# Heavy- and light-chain substitutions at the VacJ interface

## The target and its site

The target is VacJ, a bacterial protein; the sequence used may be one domain of it. The binder is an antibody Fv, one heavy and one light variable domain, with residues numbered sequentially along each chain. Every structure here is computed, and each change in binding is read from the score a structure prediction model gives the variant's interface, not from an experiment.

Target sequence: MDSINRQVAVIKPKDPYIKWINSLPGTTDPVSIDELQDDCTAILLPHFDTEQESMNFLKKNFRSIFENELFGWHTDEKDWPKKLSFRLFQEWFEIELHTEVIDFGKGSITIEKY

Starting binder, heavy then light: VH: QVQLVQSGAEVKKPGASVKVSCKASGYSFTKYAIHWVRQAPGQGLEYMGWIVPLLGNTNYAQKFQGRVTMTRDTSISTVYMEVRRLRSDDTAVYYCATFFWYSFVWGQGTLVTVSS VL: DIVMTQSPSSLSASVGDRVTITCRASQNIGNRVHWYQHEPGKAPKLLIYAASNLGGGVTSRFSGSGSGTDFTLTISTLQPEDFATYYCLQLYGSLLTFGGGTKVDIK

Structure prediction before any mutation:
């Protein structure tokens, strides 16, 4: 097993995000927070010495994360929140930081470009 | 590995319907839209619309309103796209795709041939 | 639907040439344009996102510019691997729309 030079942020849905999803036009099967938290997105971050540095990195980079979550459900930006601020991002998602990341896999990590 | 696998090629007569399946694997497919795109021979890519599997909501391009229906079966991680009242100009390769961080992961394509 | 008018529809060029491809949107779409490279038998590859940002791992020979309605993809020094079809894609509206494509052929 190996440590890696990355940290992780788990992006966990909160009630405002679920409410927005369930209000989308044409929805036939509303979802619960449990369904959305079943498999949360994990974001690898550069290694930082402090939690504040990790949050500052996310503050600079949250927009692409937020837009990916919104676009995945609904492409029409007219139905998105009008201002995608970091404050709004933290209202809609809990950012769960983890610094100890251990690779139990055998062999090298592989990367697939999309 | 993210993978979309589509049903096989079909030959149809004008006026018939075709239903193409797209099975997802290697990711949590339920919360991201599956997009449908087609390419007629010698033509560019033409966007048809999307379905979000978990919600069941859809959005169809105006050209296809009334003729296209997208559905899903979340128990087998599969979406379906059906084109009704087929015409010869519906001959195309039909693709399903999902967005991963600004890029499409594409199905292999399904050739639908409409001929009398 | 937002219409993306892409030009030219095809062009012939030699290795080393500078190639310019344009898209015009039927309405203001800000910077919500991506550029894709498509080769037969391969998945489309992201080149440029949000009008001007290089996709991950994309060579700096590719660049994008424009905002509002007029957008440009430029290949500064054409290489053998760049002979493909290129598409602009708008992501502003409720539905996505591709440009008509530009086939770049070897002269």
């Amino acid at each position: 097993m190996d440590s890696i030079n990355r940290q992780v942020a788990v992006i966990k849905p909160k009630d405002p995000y679920i409410k927005w999803i369930n209000s989308l036009p044409g929805t036939t099967d509303p979802v619960s927070i449990d369904e959305l938290q079943d498999d949360c997105t994990a974001i690898l971050l550069p290694h930082f010495d402090t939690e504040q540095e990790s949050m500052n990195f996310l503050k600079k980079n949250f927009r692409s994360i937020f837009e990916n979550e919104l676009f995945g459900w609904h492409t029409d930006e007219k139905d998105w929140p009008k201002k995608l601020s970091f404050r709004l991002f933290q209202e809609w998602f809990e950012i769960e930081l983890h610094t100890e990341v251990i690779d139990f896999g055998k062999g090298s990590i592989t990367i697939e470009k999309y | 590995q993210v993978q979309l696998v589509q049903s096989g090629a079909e030959v149809k007569k004008p006026g018939a319907s075709v239903k193409v399946s797209c099975k997802a694997s290697g990711y949590s497919f339920t919360k991201y839209a599956i997009h449908w795109v087609r390419q007629a021979p010698g033509q560019g890519l033409e966007y048809m619309g999307w379905i979000v599997p978990l919600l069941g909501n859809t959005n169809y391009a105006q050209k296809f309103q009334g003729r296209v229906t997208m559905t899903r079966d979340t128990s087998i991680s599969t979406v379906y796209m059906e084109v009704r009242r087929l015409r010869s100009d519906d001959t195309a390769v039909y693709y399903c795709a999902t967005f991963f961080w600004y890029s499409f992961v594409w199905g292999q394509g399904t050739l639908v041939t409409v001929s009398s | 639907d937002i219409v993306m008018t892409q030009s030219p529809s095809s062009l012939s060029a030699s290795v080393g040439d500078r190639v310019t491809i344009t898209c015009r949107a039927s309405q203001n779409i800000g910077n919500r344009v991506h550029w894709y490279q498509h080769e037969p038998g391969k998945a489309p590859k992201l080149l440029i996102y949000a009008a001007s940002n290089l996709g991950g791992g994309v060579t700096s020979r590719f660049s994008g510019s424009g905002s509002g309605t007029d957008f440009t993809l430029t290949i500064s020094t054409l290489q053998p691997e760049d002979f493909a079809t290129y598409y602009c894609l708008q992501l502003y509206g409720s539905l996505l729309t591709f440009g008509g494509g530009t086939k770049v052929d070897i002269k």

The site mixes greasy and acidic surface. Target residues I21, V31, F71, W73 and Y114 offer hydrophobic or aromatic contact, while D29, D38, D39, E67, D76 and E77 carry negative charge. In the starting model, heavy CDR-H2 lies along I21, V31 and W73, heavy CDR-H3 reaches F71 and Y114, and the light chain covers F71 and the stretch from T75 to E77. Each trial below is compared with the incumbent, the best design at that point.

## W73, F71 and the D76 edge

Trial 1 combines heavy V52N with light S94E. In CDR-H2, V52 rests on target W73; in CDR-L3, S94 packs against D76 and its backbone hydrogen-bonds to T75. The pair scores level with the incumbent, which stays. N52 still touches W73 and adds a side-chain hydrogen bond to its backbone. E94 keeps both of the serine's contacts but sets a negative charge near D76. Heavy K31 loses its packing on W73, so gains and losses may roughly cancel.

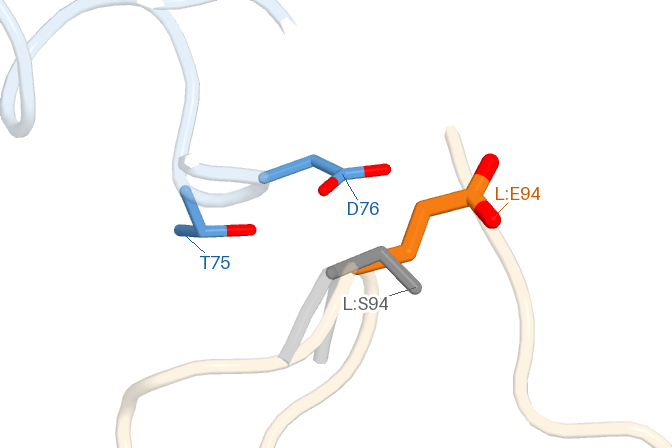
Close-up of light S94E beside target residues T75 and D76, with the old side chain in gray, the new one in orange and the target in blue. Here and below, any dashes link polar atoms that lie close in one sampled model; the text follows the consensus of the predictions, so the two can differ.

Trial 2 replaces two CDR-H3 aromatics, heavy F99L and W101L. F99 packs against target F71, and W101 fills a pocket formed by T41, I43, I65 and N68. The variant scores far below the incumbent and is dropped. The model gives no reliable placement for either leucine, so no new contacts can be described. Losing two aromatic rings at once is a likely cause, though the trial cannot separate them.

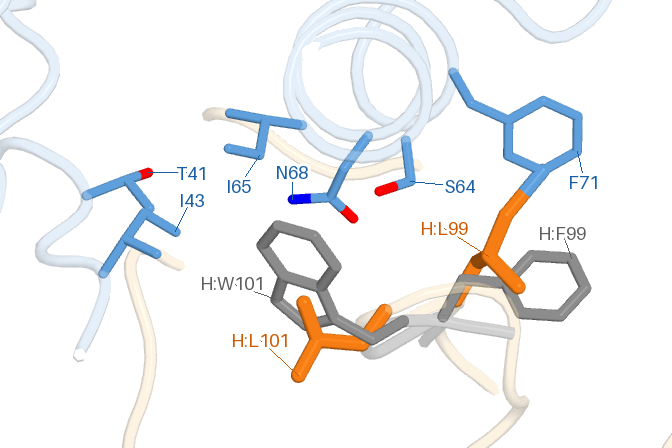
Close-up of heavy W101L and F99L with target residues T41, I43, S64, I65, N68 and F71.

Trial 3 trims CDR-L3 with light L91A and L95G. L91 sits against target F71, while L95 only grazes T75. The predicted score does not move, and the incumbent is kept. A91 still touches F71 and G95 still skims T75, so the smaller side chains appear to preserve the little that these positions contribute.

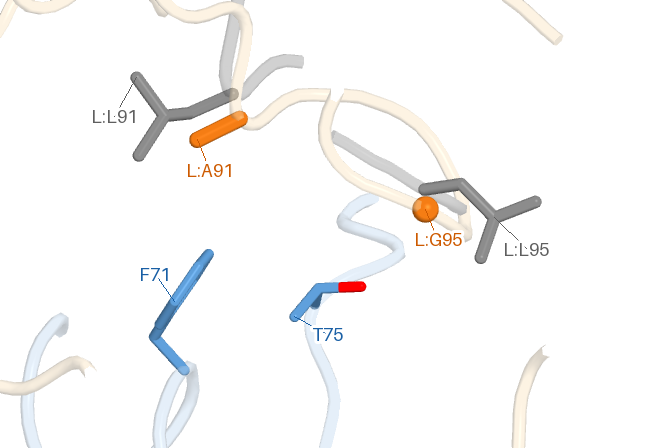
Close-up of light L91A and L95G with target residues F71 and T75.

Trial 4 pairs heavy Y102W, in CDR-H3, with a second use of light S94E. Y102 packs on target S64, and S94 has the T75 and D76 contacts already described. This variant scores above the incumbent, so both substitutions are carried forward. W102 now packs on E67, E94 behaves as before, and heavy Y32 gains contacts with E69 and W73. Since S94E also appears in the level result of trial 1, the larger aromatic surface of W102 is a plausible contributor, but neither substitution is tested alone.

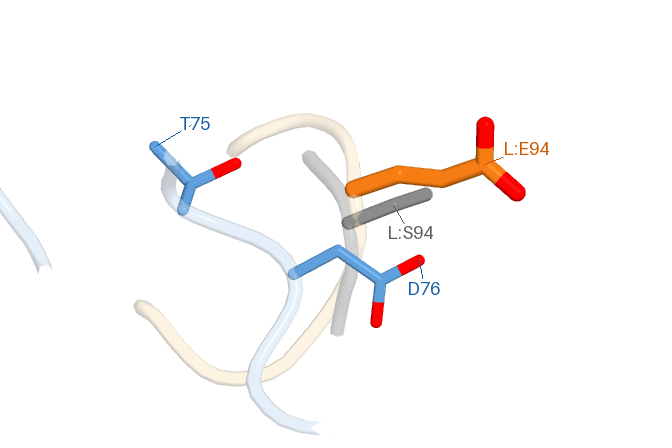
Close-up of light S94E with target residues T75 and D76.

## The Y114 contact, CDR-H2 and light G93

Trial 5 tests heavy F100M and light G93S. F100, in CDR-H3, packs against target Y114; G93, in CDR-L3, hydrogen-bonds to T75 through its backbone. The variant scores below the incumbent and is set aside. Both direct contacts survive, while heavy Q1 loses its hydrogen bonds to E112 and Y114. Methionine is greasy but not aromatic, which may make it a poorer partner for Y114.

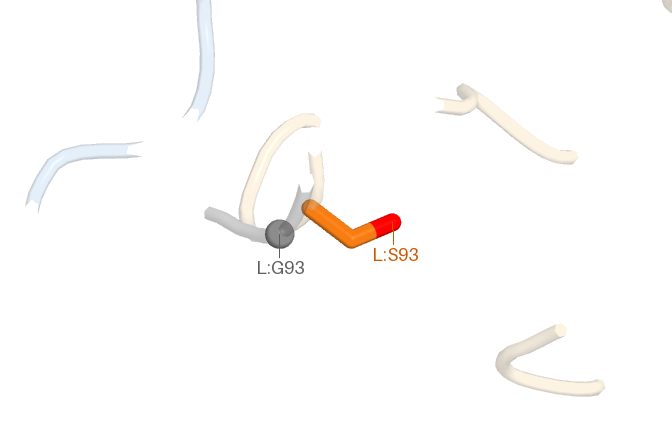
Close-up of light G93S, with no target residue near enough to be drawn.

Trial 6 keeps G93S but joins it to heavy V52I, which changes the residue resting on target W73. Again the prediction falls below the incumbent, which remains in place. I52 still packs on W73 and S93 still makes the backbone bond to T75. Around them, heavy V2 gains contact with Y114 while Q1 loses its hydrogen bonds there. These contacts do not explain the drop.

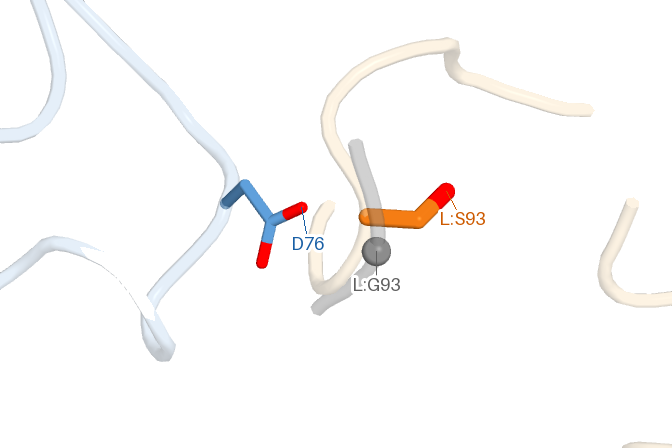
Close-up of light G93S with target residue D76.

Trial 7 moves to heavy Y32V in CDR-H1 and heavy G56T in CDR-H2. Y32 hydrogen-bonds to target E69 and packs on E69, G72 and W73; G56 merely brushes T28. The combination scores above the incumbent and becomes the new one. V32 gives up nearly everything the tyrosine touched, keeping only a glancing contact with G72. T56 gains hydrogen bonds to T28 and D29, and heavy K31 gains one to the backbone of L36. The polar group that threonine adds may help, but the trial does not isolate it from Y32V.

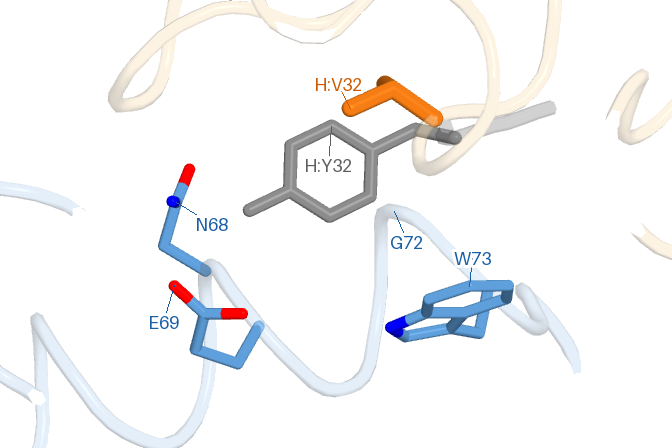
Close-up of heavy Y32V with target residues N68, E69, G72 and W73.

Trial 8 returns to CDR-H3 with heavy F99Y and F100I. F99 packs on target N68 and F71, F100 on Y114. The result scores below the incumbent, so neither change is kept. Y99 holds F71 but loses its packing on N68, and I100 makes only light contact with N68 and Y114. Heavy V2 also lets go of Y114. The loss of an aromatic ring at position 100 may weaken this end of the interface.

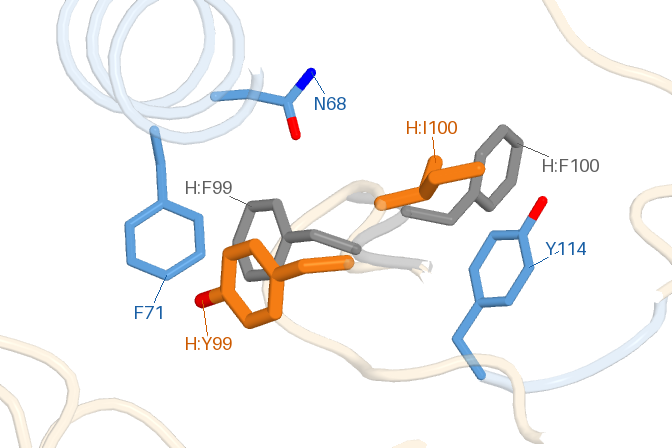
Close-up of heavy F99Y and F100I with target residues N68, F71 and Y114.

## D39, E77 and the outer loops

Trial 9 introduces heavy S28Q in CDR-H1 and light G30K in CDR-L1. S28 hydrogen-bonds to target D39, whereas G30 has no lasting contact. Here the predicted score rises above the incumbent, and both substitutions are adopted. Q28 hydrogen-bonds to T41 and to the backbone of D39, and also packs on D39. K30 forms a salt bridge with E77, a natural match of opposite charges. The two may share the gain; the trial does not divide it.

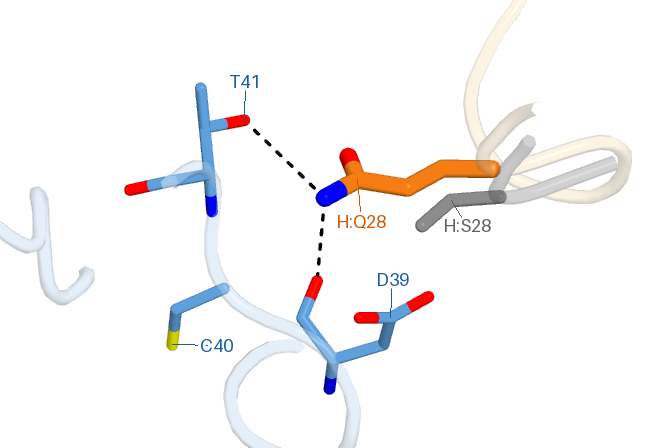
Close-up of heavy S28Q with target residues D39, C40 and T41.

Trial 10 tries heavy L54M in CDR-H2 with light Y92L in CDR-L3. L54 packs on target V31 and W73; Y92 packs on E77 and pairs with it backbone to backbone. The score is unchanged in any meaningful sense, and the incumbent stands. M54 keeps its partners and adds L36, while L92 retains both contacts with E77. Swapping one hydrophobic side chain for another at position 54 seems to be tolerated.

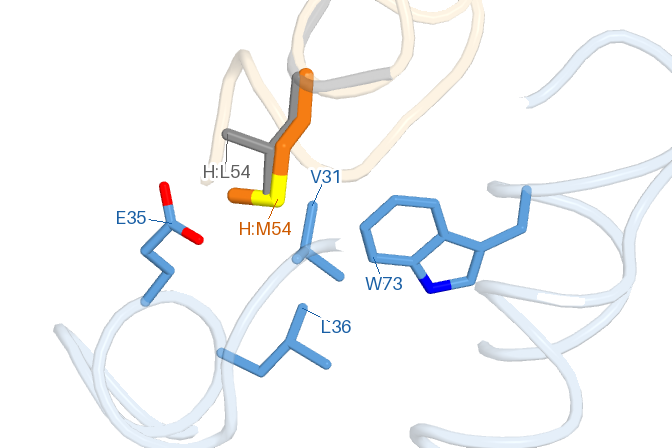
Close-up of heavy L54M with target residues V31, E35, L36 and W73.

Trial 11 combines heavy V32L with light G93L. V32 grazes target G72, and G93 supplies the backbone hydrogen bond to T75. The variant scores below the incumbent and goes no further. L32 now packs on G72, but L93 loses the T75 bond and lies against K78 instead. Heavy V2 also loses Y114, and Q28 loses T41. The added bulk at position 93 may disturb the loop.

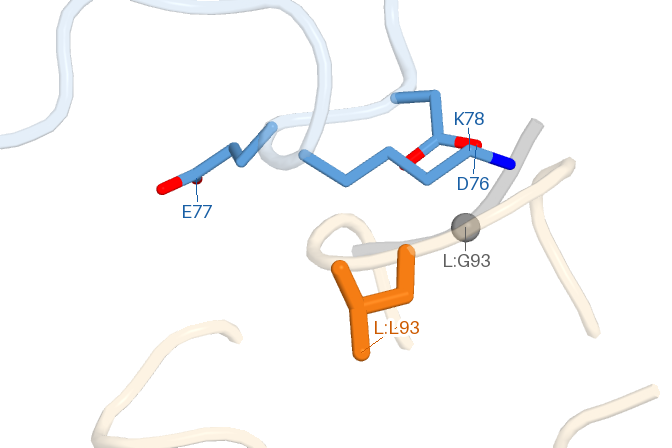
Close-up of light G93L with target residues D76, E77 and K78.

Trial 12 places charge at two positions with only slight contacts: heavy H35K, near target F71 and T75, and light G56D in CDR-L2, near K113 and Y114. It scores far below the incumbent, which is retained. No trustworthy pose emerges, so new contacts cannot be read. A lysine charge close to the greasy ring of F71 is one possible cause, but G56D is not ruled out.

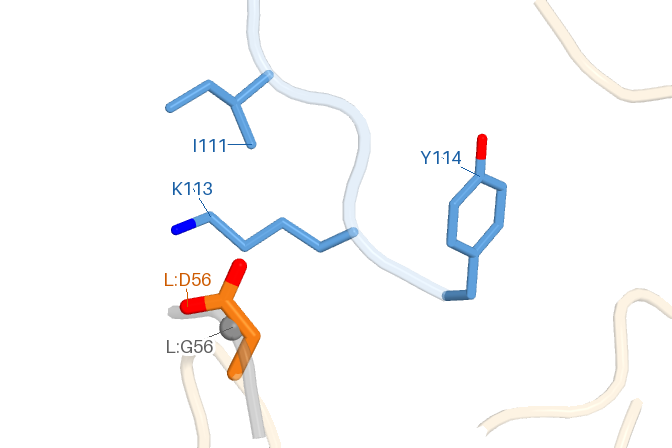
Close-up of light G56D with target residues I111, K113 and Y114.

## The heavy-chain core and its neighbors

Trial 13 joins heavy V52L to heavy F99Y. V52 packs on target W73, F99 on N68 and F71. Far below the incumbent is where this pair scores, and it is rejected. L52 still meets W73 and Y99 still meets F71, though not N68. Nearby, W50 loses T75, W101 loses T41, and W102 loses its hydrogen bond to the backbone of S64. The extra size of both new side chains may push neighboring residues out of place.

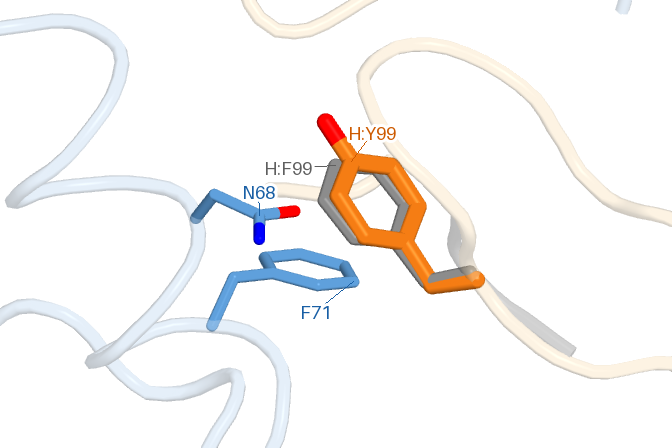
Close-up of heavy F99Y with target residues N68 and F71.

Trial 14 makes heavy Q28G and light G93H. Q28 holds target D39 and T41, and G93 bonds to T75 through its backbone. The variant scores far below the incumbent and is discarded. G28 only brushes D39, and H93 only skims D76 and K78, without the T75 bond. Heavy V2 loses Y114 as well. Glycine has no side chain to replace glutamine's hydrogen bonds, which may account for part of the fall.

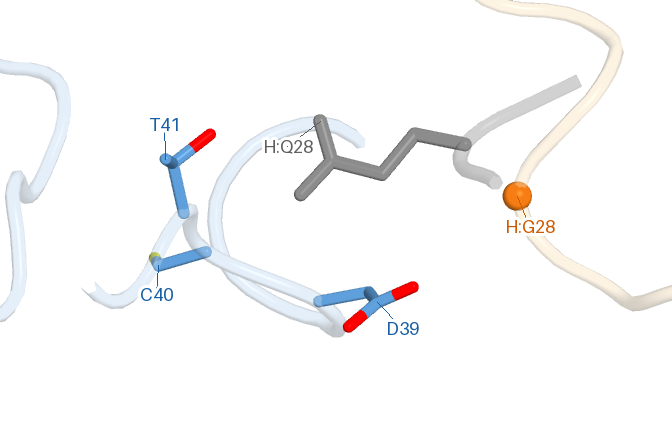
Close-up of heavy Q28G with target residues D39, C40 and T41.

Trial 15 enlarges two heavy-chain residues, A33Q in CDR-H1 and S103R in CDR-H3. A33 pairs backbone to backbone with target G72; S103 packs on Y114 and hydrogen-bonds to its backbone. The prediction lands far below the incumbent, so the design is unchanged. Q33 keeps the G72 pairing and gains contacts with W73, while R103 still packs on Y114 but hydrogen-bonds to the backbone of K113. Added contacts therefore do not ensure a better score. Arginine's positive charge near K113 may be unfavorable.

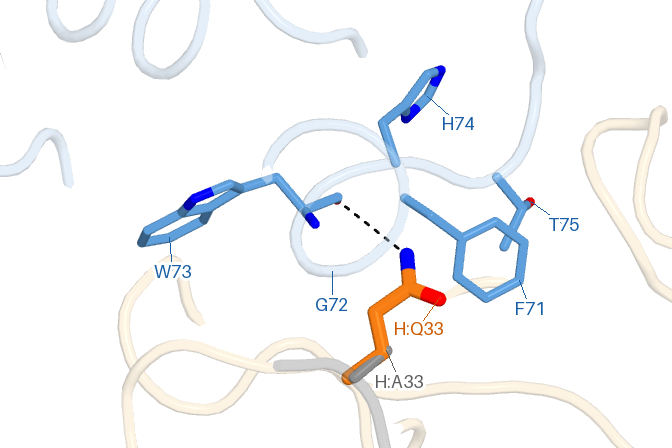
Close-up of heavy A33Q with target residues F71, G72, W73, H74 and T75.

Trial 16 pairs heavy N57P, in CDR-H2, with light Y92M. N57 hydrogen-bonds to target T27, both to its side chain and to its backbone, and Y92 has its two contacts with E77. This variant also scores far below the incumbent and is not kept. Neither P57 nor M92 holds a steady contact, and heavy L55 loses I21. Proline's side chain cannot form the hydrogen bonds asparagine makes, a likely part of the loss.

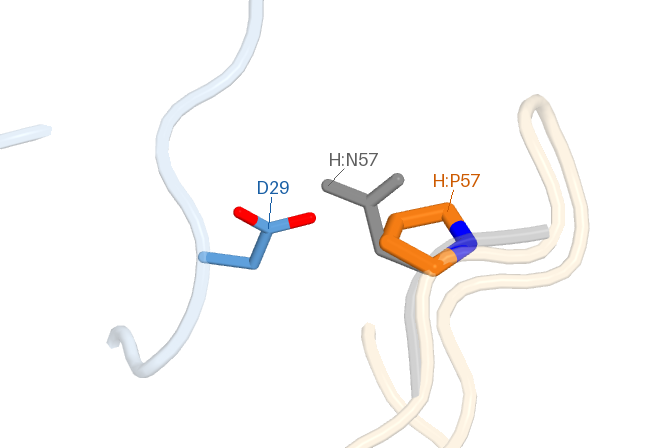
Close-up of heavy N57P near target residue D29, with the old binder laid onto the new pose.

Trial 17 substitutes heavy L55D and light Y92E. L55, in CDR-H2, packs on target I21 and W73, and Y92 lies against E77. The score drops far below the incumbent, which stands. The model offers no dependable pose to inspect. Both changes add negative charge, one against a greasy patch and the other beside an acidic residue, so a mismatch at either place is plausible.

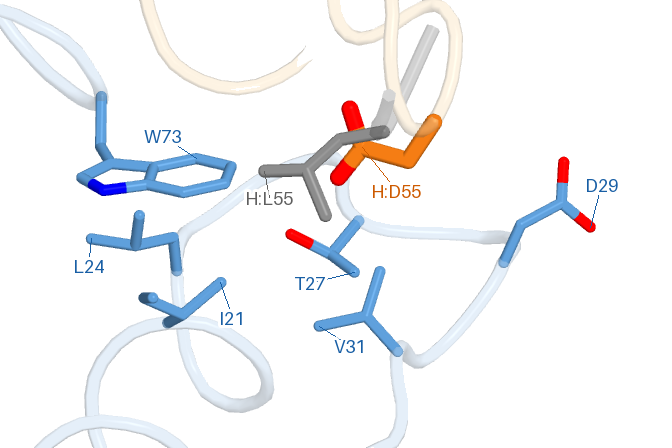
Close-up of heavy L55D with target residues I21, L24, T27, D29, V31 and W73, the variant laid onto the earlier design's pose.

## The final design

The best design overall is the one from trial 9. It carries heavy S28Q, Y32V, G56T and Y102W with light G30K and S94E, and its predicted score is far above that of the starting binder.

Final binder, heavy then light: VH: QVQLVQSGAEVKKPGASVKVSCKASGYQFTKVAIHWVRQAPGQGLEYMGWIVPLLTNTNYAQKFQGRVTMTRDTSISTVYMEVRRLRSDDTAVYYCATFFWWSFVWGQGTLVTVSS VL: DIVMTQSPSSLSASVGDRVTITCRASQNIKNRVHWYQHEPGKAPKLLIYAASNLGGGVTSRFSGSGSGTDFTLTISTLQPEDFATYYCLQLYGELLTFGGGTKVDIK

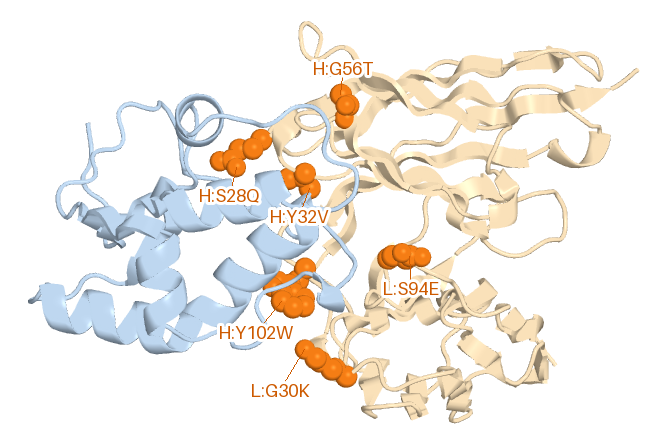
The whole final complex, with the target in pale blue, the binder in pale orange and the side chains that differ from the start as orange spheres.

## What this target wants from a binder

The predictions favor an aromatic, greasy heavy-chain core. Phenylalanine at heavy 99 and 100 meets target F71 and Y114, and tryptophan at 101 packs on T41, I65 and N68. Every replacement tried at these positions scores lower, though always in company. In CDR-H2, heavy V52 and L55 face W73. Asparagine at 52 scores level, while the variants with isoleucine or leucine there score lower; aspartate at 55 appears in a failed prediction. Position 54 accepts leucine or methionine.

Around this core, polar and positive side chains suit the rim: heavy Q28 at D39 and T41, heavy N57 at T27, and light K30 and R32 at E77. Light G93 is best left as glycine, since serine, leucine and histidine all come with lower scores, although never tested alone. Light E94 is tolerated despite its closeness to D76.

The predictions advise against stripping aromatics from CDR-H3, burying charge near F71 or W73, and judging a substitution by its contact count alone.